# Nanobody designs against CutA

The target is the divalent-cation tolerance protein CutA from Actinomycetes.

Target sequence: MTDSQPLLVFTATPDREAGMVLLKSAVASHLAASGQVVGPAGNVFWHLGELGTGEEWQVSLRTTSERYAELETHLLERHPWDNPEIMYVVVGGGSQACLEWLKRETRTSP

Starting nanobody, numbered sequentially along its chain: QVQLVESGGGSVQAGGSLRLSCAASGTISSIKIMGWFRQAPGKEREGVAALDTVYGYTYYADSVKGRFTVSLDNAKNTVYLQMNSLKPEDTALYYCAAGPLLTRFALFPSEYNYWGQGTQVTVSA

Predicted starting complex, target first:
Amino acid sequence: MTDSQPLLVFTATPDREAGMVLLKSAVASHLAASGQVVGPAGNVFWHLGELGTGEEWQVSLRTTSERYAELETHLLERHPWDNPEIMYVVVGGGSQACLEWLKRETRTSP
Amino acid sequence: QVQLVESGGGSVQAGGSLRLSCAASGTISSIKIMGWFRQAPGKEREGVAALDTVYGYTYYADSVKGRFTVSLDNAKNTVYLQMNSLKPEDTALYYCAAGPLLTRFALFPSEYNYWGQGTQVTVSA
């Protein structure tokens, strides 16, 4: 796994504006090429043996594996929660122009 | 070493309103979240509403959304619960609580270290 891979990174926030703040800062820093905030989303989860429900906004970011460690640090520093969920999936493919754009917009600046 | 004092409970008819207050004192700099919980006789304590003291994000149980509003007066270290369109099912002992973490689990009692004595809310049909 020596090649930079396209990633779709997920986190969640307590409202839409919190999600937009994270997206704007990540994209402006070229740590992600784009992202979306989708919600409200119903959430069901276990916490310390209790089943709970809630409402969150899903945040997705498009980046590369080369930038992921820095993106994760960026998100953790700015996230409204002390221990947020941050996970990713590897993107198995995409249109050539889209993948080229993703690499271009997330590369480290000179 | 945080003390929480609730007030504002009482009896109202269904459709009425009440406003609960919770004043915090002591080492409040360690508090990142404040919340309201309730317990009806024979039932487990449940989260009602919460907010963080850093960013102001709010959290509501589905059963109270659109009817209850939680707010904070930072100058007075006081959290409020405005309860509108009250139903008999809202009858419970209401507790104020405070906790040390910004968390998605804001409606879970396990996230809270400090608790008030509670104030009774009774809603008659």

All structures and effects on binding described here are computed predictions, not measurements.

## Design 1: Y57R+R104S

Q: The binder's Tyr57 (CDR2) packs against target Pro14, Asp15, Ala18 and Pro80, while its Arg104 (CDR3) forms salt bridges with target Glu56 and Glu85 and rests on Trp81. What happens with arginine at 57 and serine at 104?

A: The modelled interaction gets much weaker, and no reliable pose emerges. Serine cannot supply the salt bridges, a plausible cause, though either replacement could contribute. The starting nanobody remains the running best.

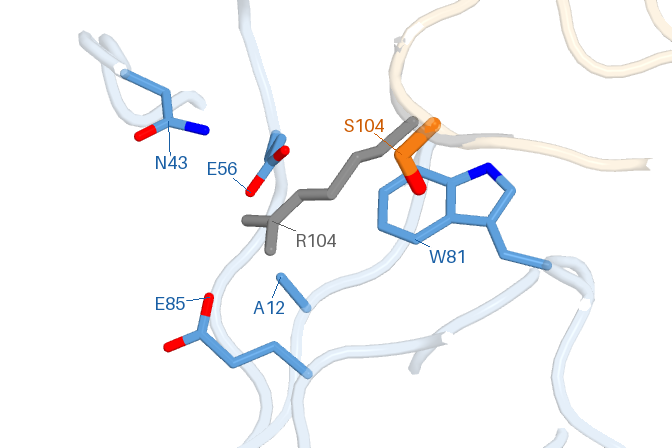
R104S, overlaid on the earlier pose near target Glu56, Trp81 and Glu85, with the old side chain gray, the new one orange and target residues blue. The close-ups each come from a single predicted structure, whose polar contacts are dashed; only those that persist from model to model count as bonds in the text.

## Design 2: Y55D+F105I

Q: Binder Tyr55 (CDR2) lies on target Pro80, and binder Phe105 (CDR3) on target Phe45 and His47. How do aspartate and isoleucine fare?

A: The pair is computed to be highly unfavorable and is dropped. The model cannot place this nanobody with confidence. Losing flat rings from both patches may be the reason.

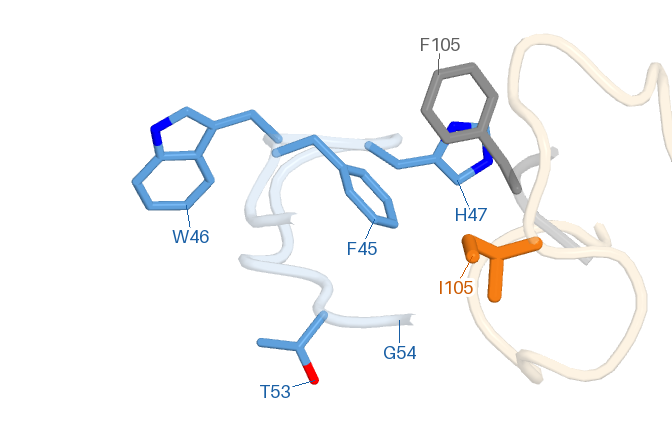
F105I with target Phe45, Trp46 and His47.

## Design 3: K32R

Q: Binder Lys32 (CDR1) forms a salt bridge with target Asp82. What does arginine do here?

A: It is predicted to diminish binding, so lysine stays. The charge is preserved, which suggests that the bulkier head group fits less well, but the pose is too uncertain to tell.

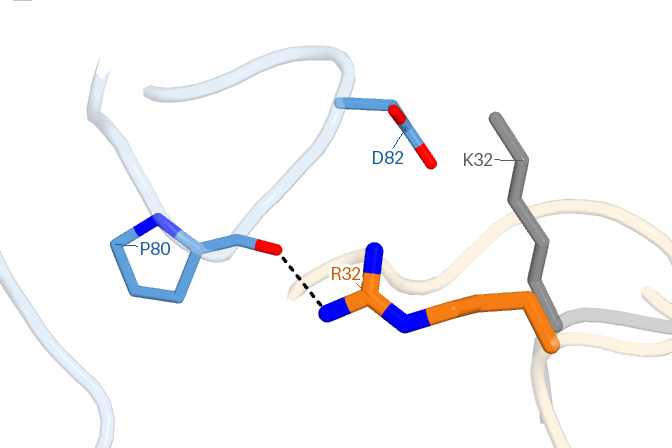
K32R with target Pro80 and Asp82.

## Design 4: Y55L+R104K

Q: Leucine replaces the binder's Tyr55, on target Pro80, and lysine replaces its Arg104, which pairs with target Glu56 and Glu85. What is the effect?

A: Predicted binding drops sharply, with no dependable pose, and neither replacement is kept. Lysine may be unable to span both glutamates as arginine's broad guanidinium group does, although Leu55 could share the blame.

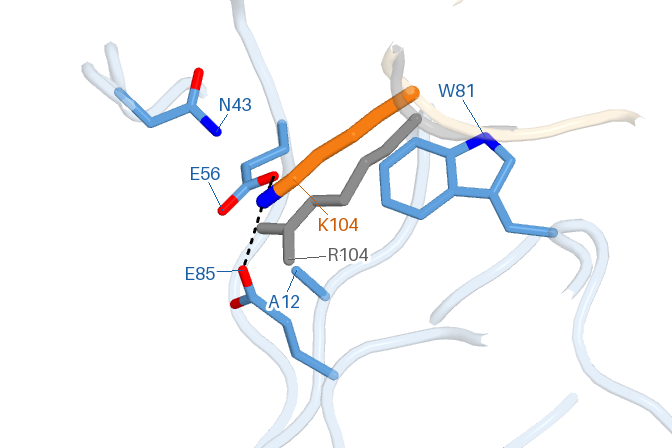
R104K with target Glu56, Trp81 and Glu85.

## Design 5: Y55F+Y57T

Q: Binder Tyr55 touches target Pro80, and binder Tyr57 covers target Pro14, Asp15, Ala18 and Pro80. What follows from phenylalanine at 55 and threonine at 57?

A: The modelled interaction is about the same, and the running best stands. Phe55 still meets Pro80, while Thr57 reaches only Pro14. Apparently neither the hydroxyl at 55 nor the full ring at 57 is essential in this combination.

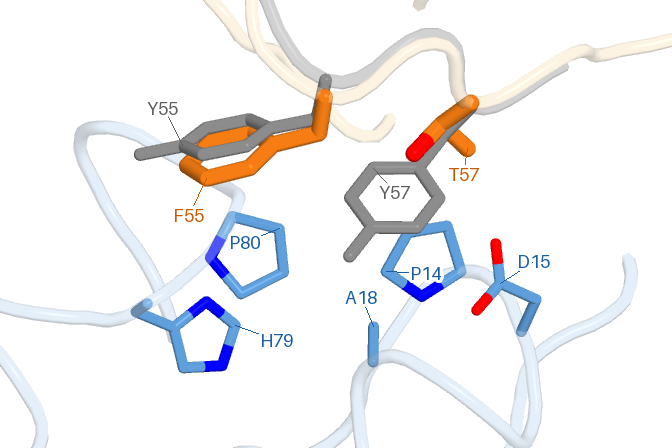
Y55F and Y57T with target Pro14, Asp15, Ala18 and Pro80.

## Design 6: R104Y+E111T

Q: Binder Arg104 bridges target Glu56 and Glu85, and binder Glu111 (CDR3) packs against and hydrogen-bonds to target His47. How do tyrosine and threonine compare?

A: They are predicted to diminish binding greatly and are discarded. No trustworthy pose results. Tyrosine offers no positive charge to the glutamates, which probably matters, but its effect cannot be separated from that of Thr111.

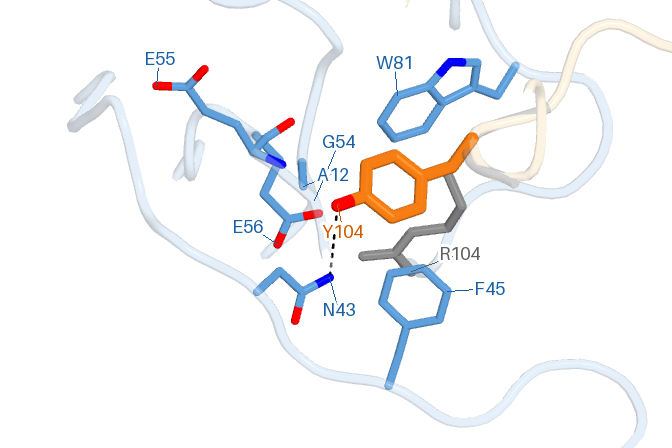
R104Y with target Phe45, Glu56 and Trp81.

## Design 7: T103S+R104G

Q: In the binder's CDR3, Thr103 grazes target Trp81, and Arg104 lies on that ring while pairing with target Glu56 and Glu85. What do serine and glycine bring?

A: The result is computed to be strongly unfavorable, with no convincing pose, and is set aside. Glycine removes the whole arginine side chain and may loosen the loop, making it the likelier cause.

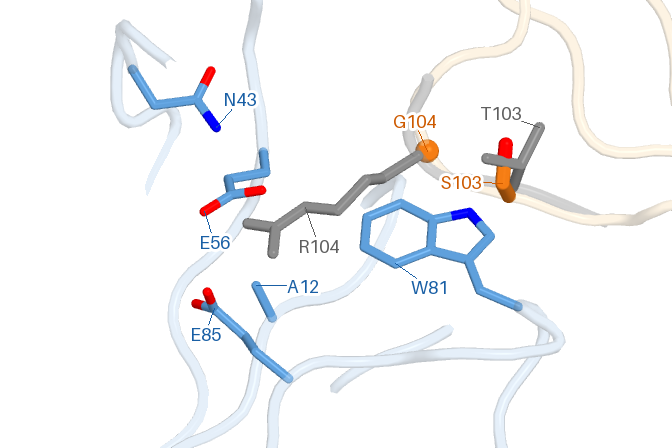
T103S and R104G with target Glu56, Trp81 and Glu85.

## Design 8: S110G

Q: Binder Ser110 (CDR3) lightly touches target His47 and Leu48. What happens with glycine?

A: Predicted binding is essentially unchanged, and serine is retained. Gly110 just brushes Leu48, so the serine side chain seems to contribute little in this setting.

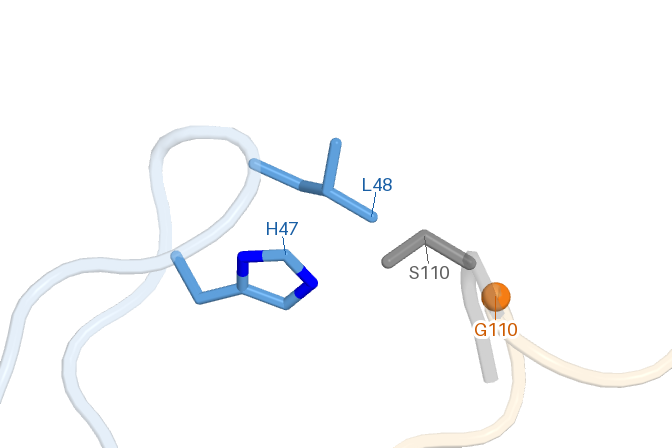
S110G with target His47 and Leu48.

## Design 9: F108A+P109H

Q: In CDR3, binder Phe108 packs against target Phe45, His47, Glu50 and Gly52, while binder Pro109 hardly reaches Glu50. How do alanine and histidine fare?

A: The modelled interaction gets stronger, and this becomes the running best. Ala108 makes only glancing contacts, but His109 packs on target Glu50 and hydrogen-bonds to it through the binder's backbone. Binder Ser110 gains a backbone bond to Glu50 too and settles on target Leu48, while binder Leu102 leaves target Pro80. Replacing proline frees a backbone NH, and the smaller alanine may let the loop approach, but neither is tested alone.

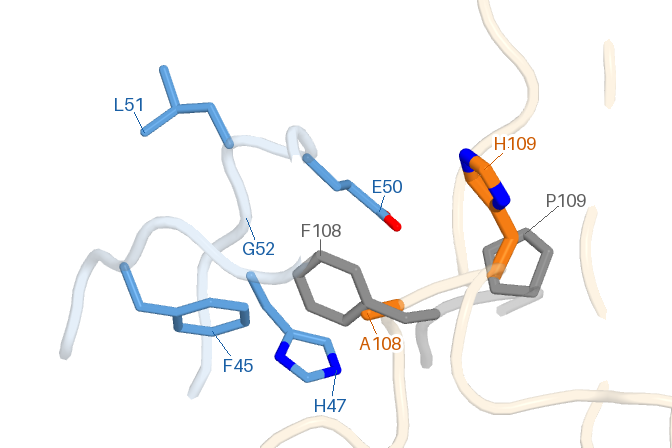
F108A and P109H with target Phe45, His47 and Glu50.

## Design 10: L101R

Q: Binder Leu101 (CDR3) packs against target Asp82. What does arginine change?

A: It is predicted to boost binding and joins the running best. Arg101 only skims Asp82, and both binder Lys32's salt bridge to Asp82 and binder Ser110's backbone bond to target Glu50 disappear. The contacts do not explain the gain, though a positive charge may suit this acidic surface.

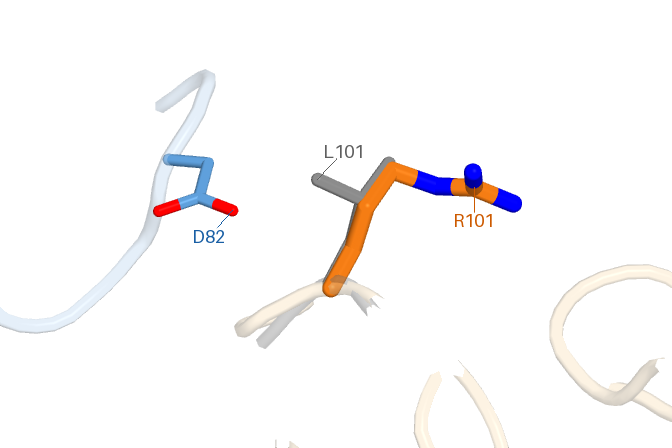
L101R with target Asp82.

## Design 11: Y57N+F105M

Q: Binder Tyr57 covers the target patch around Pro14, and binder Phe105 sits on target Phe45 and His47. What comes of asparagine and methionine?

A: Computed binding is far weaker, so both are dropped. Asn57 touches only Pro14, while Met105 keeps both partners. Binder His109 loses its backbone bond to target Glu50, and binder Ser110 leaves target Leu48. Since threonine was tolerated at 57 with equally little contact, the missing ring at 105 is a reasonable suspect.

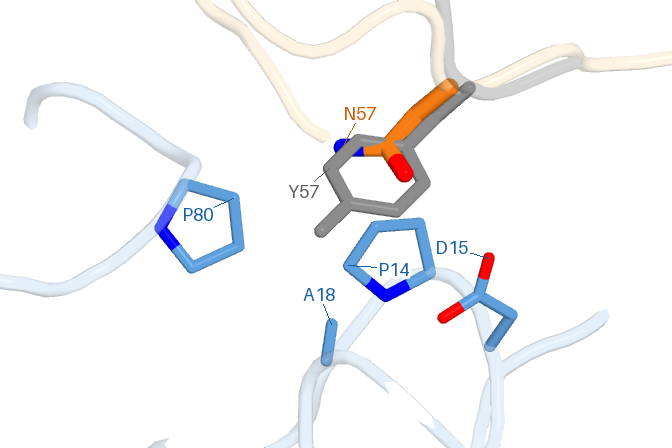
Y57N with target Pro14, Asp15, Ala18 and Pro80.

## Design 12: F105H+A108N

Q: Binder Phe105 rests on target Phe45 and His47, and binder Ala108 grazes target His47 and Glu50. What is the effect of histidine and asparagine?

A: The pair is computed to be unfavorable and is not kept. His105 holds the same contacts and Asn108 packs on His47, but binder His109's backbone bond to Glu50 and binder Glu111's packing on His47 are lost. More polar side chains here may shift the loop.

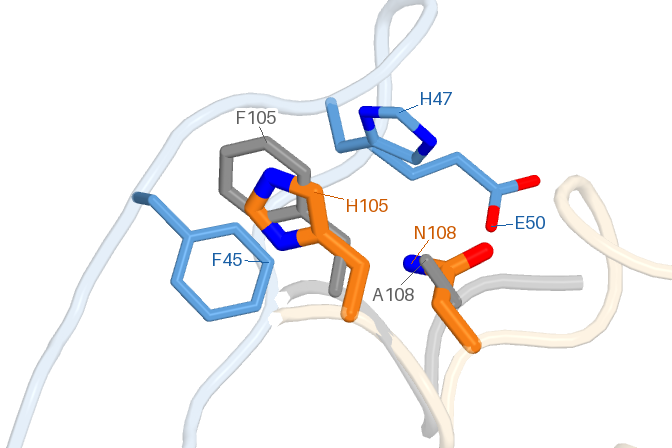
F105H and A108N with target Phe45, His47 and Glu50.

## Design 13: Y57H+R104F

Q: Histidine replaces binder Tyr57, on the target's Pro14 patch, and phenylalanine replaces binder Arg104, the partner of target Glu56, Trp81 and Glu85. How does this design fare?

A: The modelled interaction weakens greatly, leaving the running best in place. His57 touches Pro14 and hydrogen-bonds to target Asp15. Phe104 packs against target Asn43, Phe45, Gly54, Glu56 and Trp81, but the salt bridges vanish, and binder residues 109 to 111 lose contacts. Broad packing seems a poor substitute for charge pairing, although His57 may contribute.

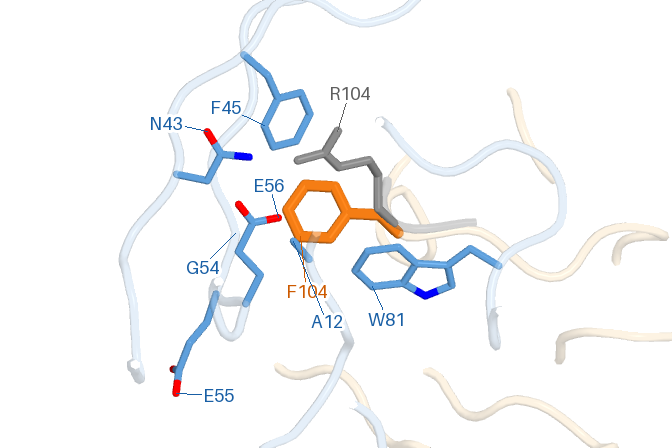
R104F with target Asn43, Phe45, Glu56 and Trp81.

## Design 14: Y55R+Y57R

Q: Binder Tyr55 and Tyr57 share target Pro80, and Tyr57 also covers target Pro14, Asp15 and Ala18. What if both become arginine?

A: This is predicted to diminish binding severely and is discarded. Arg55 scarcely reaches target His79 and Pro80, while Arg57 keeps Pro14 and forms a salt bridge with Asp15. Binder Lys32 and Ser110 regain their bonds to target Asp82 and Glu50. These polar gains apparently cannot offset the lost packing on Pro80.

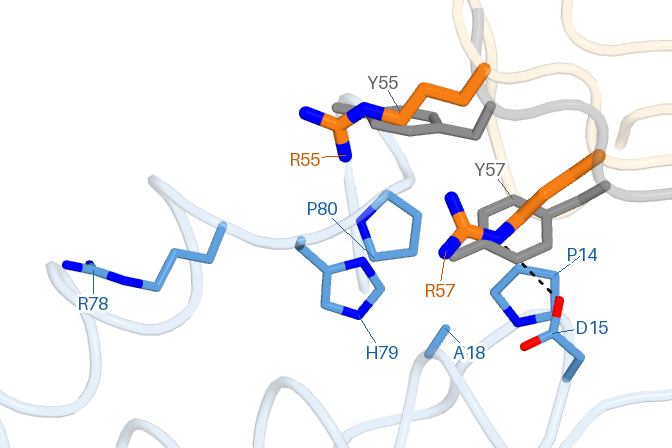
Y55R and Y57R with target Pro14, Asp15, His79 and Pro80.

## Design 15: L107T+S110Y

Q: Binder Leu107 (CDR3) brushes target Glu50, and binder Ser110 packs on target Leu48. What do threonine and tyrosine do?

A: Together they are computed to be very unfavorable, and neither is carried forward. Thr107 hydrogen-bonds to the backbone of target Thr53, and Tyr110 bonds to target His47 and packs on His47 and Leu48. These added contacts leave the decline unexplained.

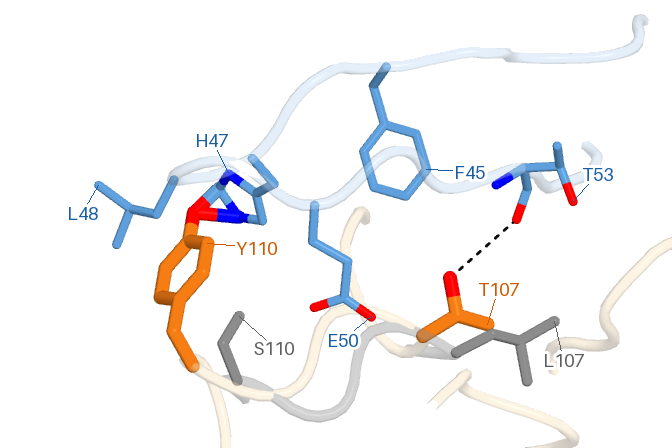
L107T and S110Y with target His47, Leu48, Glu50 and Thr53.

## Design 16: Y57L+S110L

Q: Binder Tyr57 lies on the target's Pro14 patch, and binder Ser110 on target Leu48. What happens with leucine at both?

A: The modelled interaction gets weaker, so the running best holds. Leu57 keeps target Pro14, Ala18 and Pro80 but not Asp15. Leu110 still meets Leu48, yet binder His109 loses its backbone bond to target Glu50. Bulk at 110 may displace the loop, though this is not isolated.

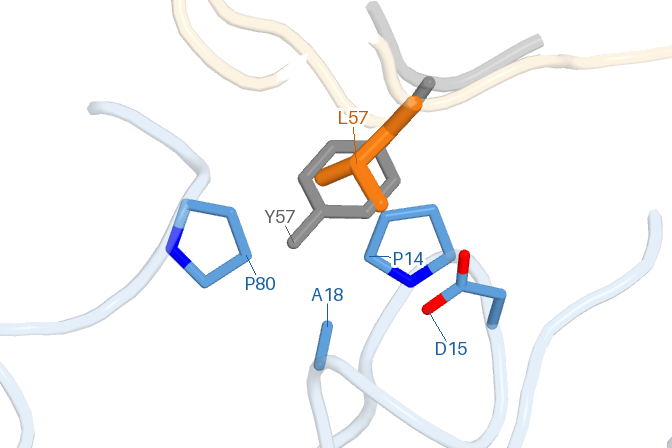
Y57L with target Pro14, Asp15, Ala18 and Pro80.

## Design 17: Y57F+T103S

Q: Binder Tyr57 covers target Pro14, Asp15, Ala18 and Pro80, and binder Thr103 grazes target Trp81. How do phenylalanine and serine compare?

A: Predicted binding stays about level, and the pair is not adopted. Both residues reproduce the old contacts, so the tyrosine hydroxyl looks dispensable. Tolerance of Ser103 also points to Gly104 as the problem in design 7.

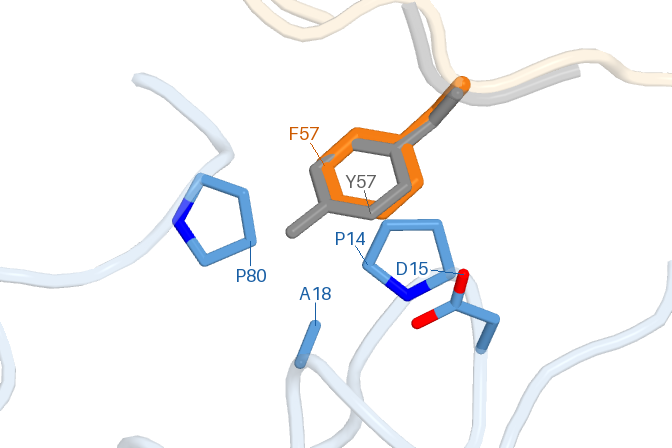
Y57F with target Pro14, Asp15, Ala18 and Pro80.

## Design 18: T103N+E111N

Q: Binder Thr103 lightly contacts target Trp81, and binder Glu111 packs against and hydrogen-bonds to target His47. What follows from asparagine at both?

A: The pair is predicted to boost binding and becomes the running best. Asn103 skims target Trp81 and Asp82, and Asn111 packs on His47 without the hydrogen bond. Binder Ser110 now bonds to His47, including its backbone, and binder Ala108 packs on target Phe45. A better-seated loop or one less negative charge may help, but neither replacement can be credited alone.

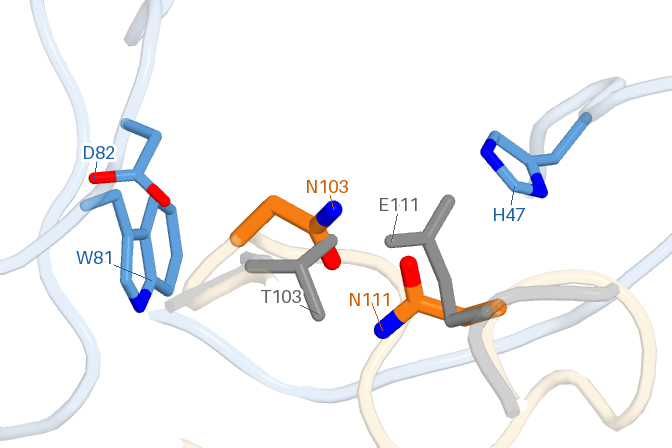
T103N and E111N with target His47, Trp81 and Asp82.

## Design 19: Y59V+N103L

Q: Binder Tyr59 (CDR2) packs on target Pro14 and hydrogen-bonds to target Trp81, while binder Asn103 grazes Trp81 and Asp82. What do valine and leucine bring?

A: The modelled interaction gets far weaker, no reliable pose remains, and both are dropped. Valine lacks tyrosine's reach and hydroxyl, a likely cause, although Leu103 may also interfere.

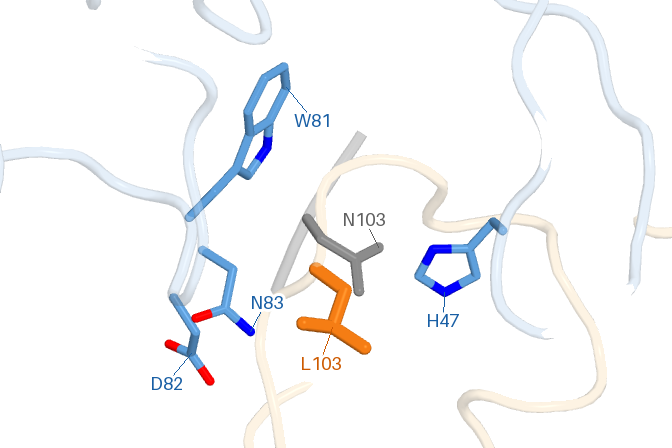
N103L with target Trp81, Asp82 and Asn83.

## The final design

Design 18 is the best overall, carrying L101R+T103N+F108A+P109H+E111N. Its interface is confidently modelled, and it is predicted to bind far better than the starting nanobody.

Final sequence: QVQLVESGGGSVQAGGSLRLSCAASGTISSIKIMGWFRQAPGKEREGVAALDTVYGYTYYADSVKGRFTVSLDNAKNTVYLQMNSLKPEDTALYYCAAGPRLNRFALAHSNYNYWGQGTQVTVSA

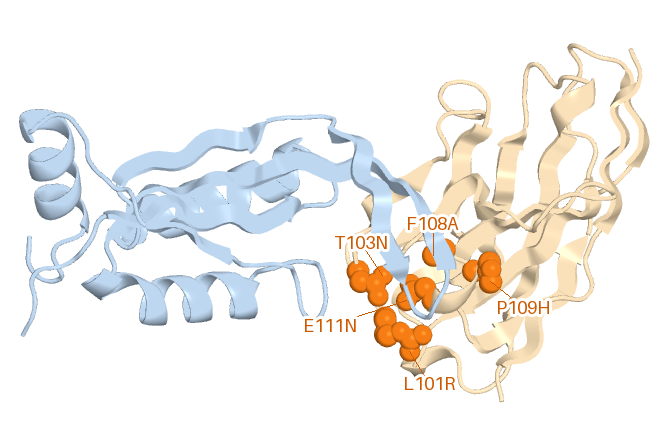
The final complex, with the target pale blue, the binder pale orange and side chains that differ from the start as orange spheres.

## What this target wants from a binder

The predictions favor arginine at binder position 104, paired with target Glu56 and Glu85 and resting on Trp81. Every design replacing it, even with lysine, fares far worse, though each carries a second replacement. Nearby, binder Leu102 packs on Trp81 and hydrogen-bonds through its backbone to target Asp82. Arginine is preferred to leucine at 101, and lysine to arginine at 32.

On target Phe45 and His47, the predictions favor binder Phe105. The combination of binder Ala108, His109, Ser110 and Asn111 follows the target's Phe45 to Glu50 stretch, with hydrogen bonds to His47 and Glu50. Designs with bulky residues at 110 fare worse.

In CDR2, they favor a ring at 55 against target Pro80 and tyrosine at 59 against Pro14 and Trp81, while 57 tolerates phenylalanine or threonine in the pairs tried. Framework Lys65 adds a salt bridge to target Glu55, although binder Asp62 puts a like charge nearby.

The predictions argue against charged residues at 55 and 57, against giving up Arg104 or Phe105, and against assuming that more contacts mean stronger binding.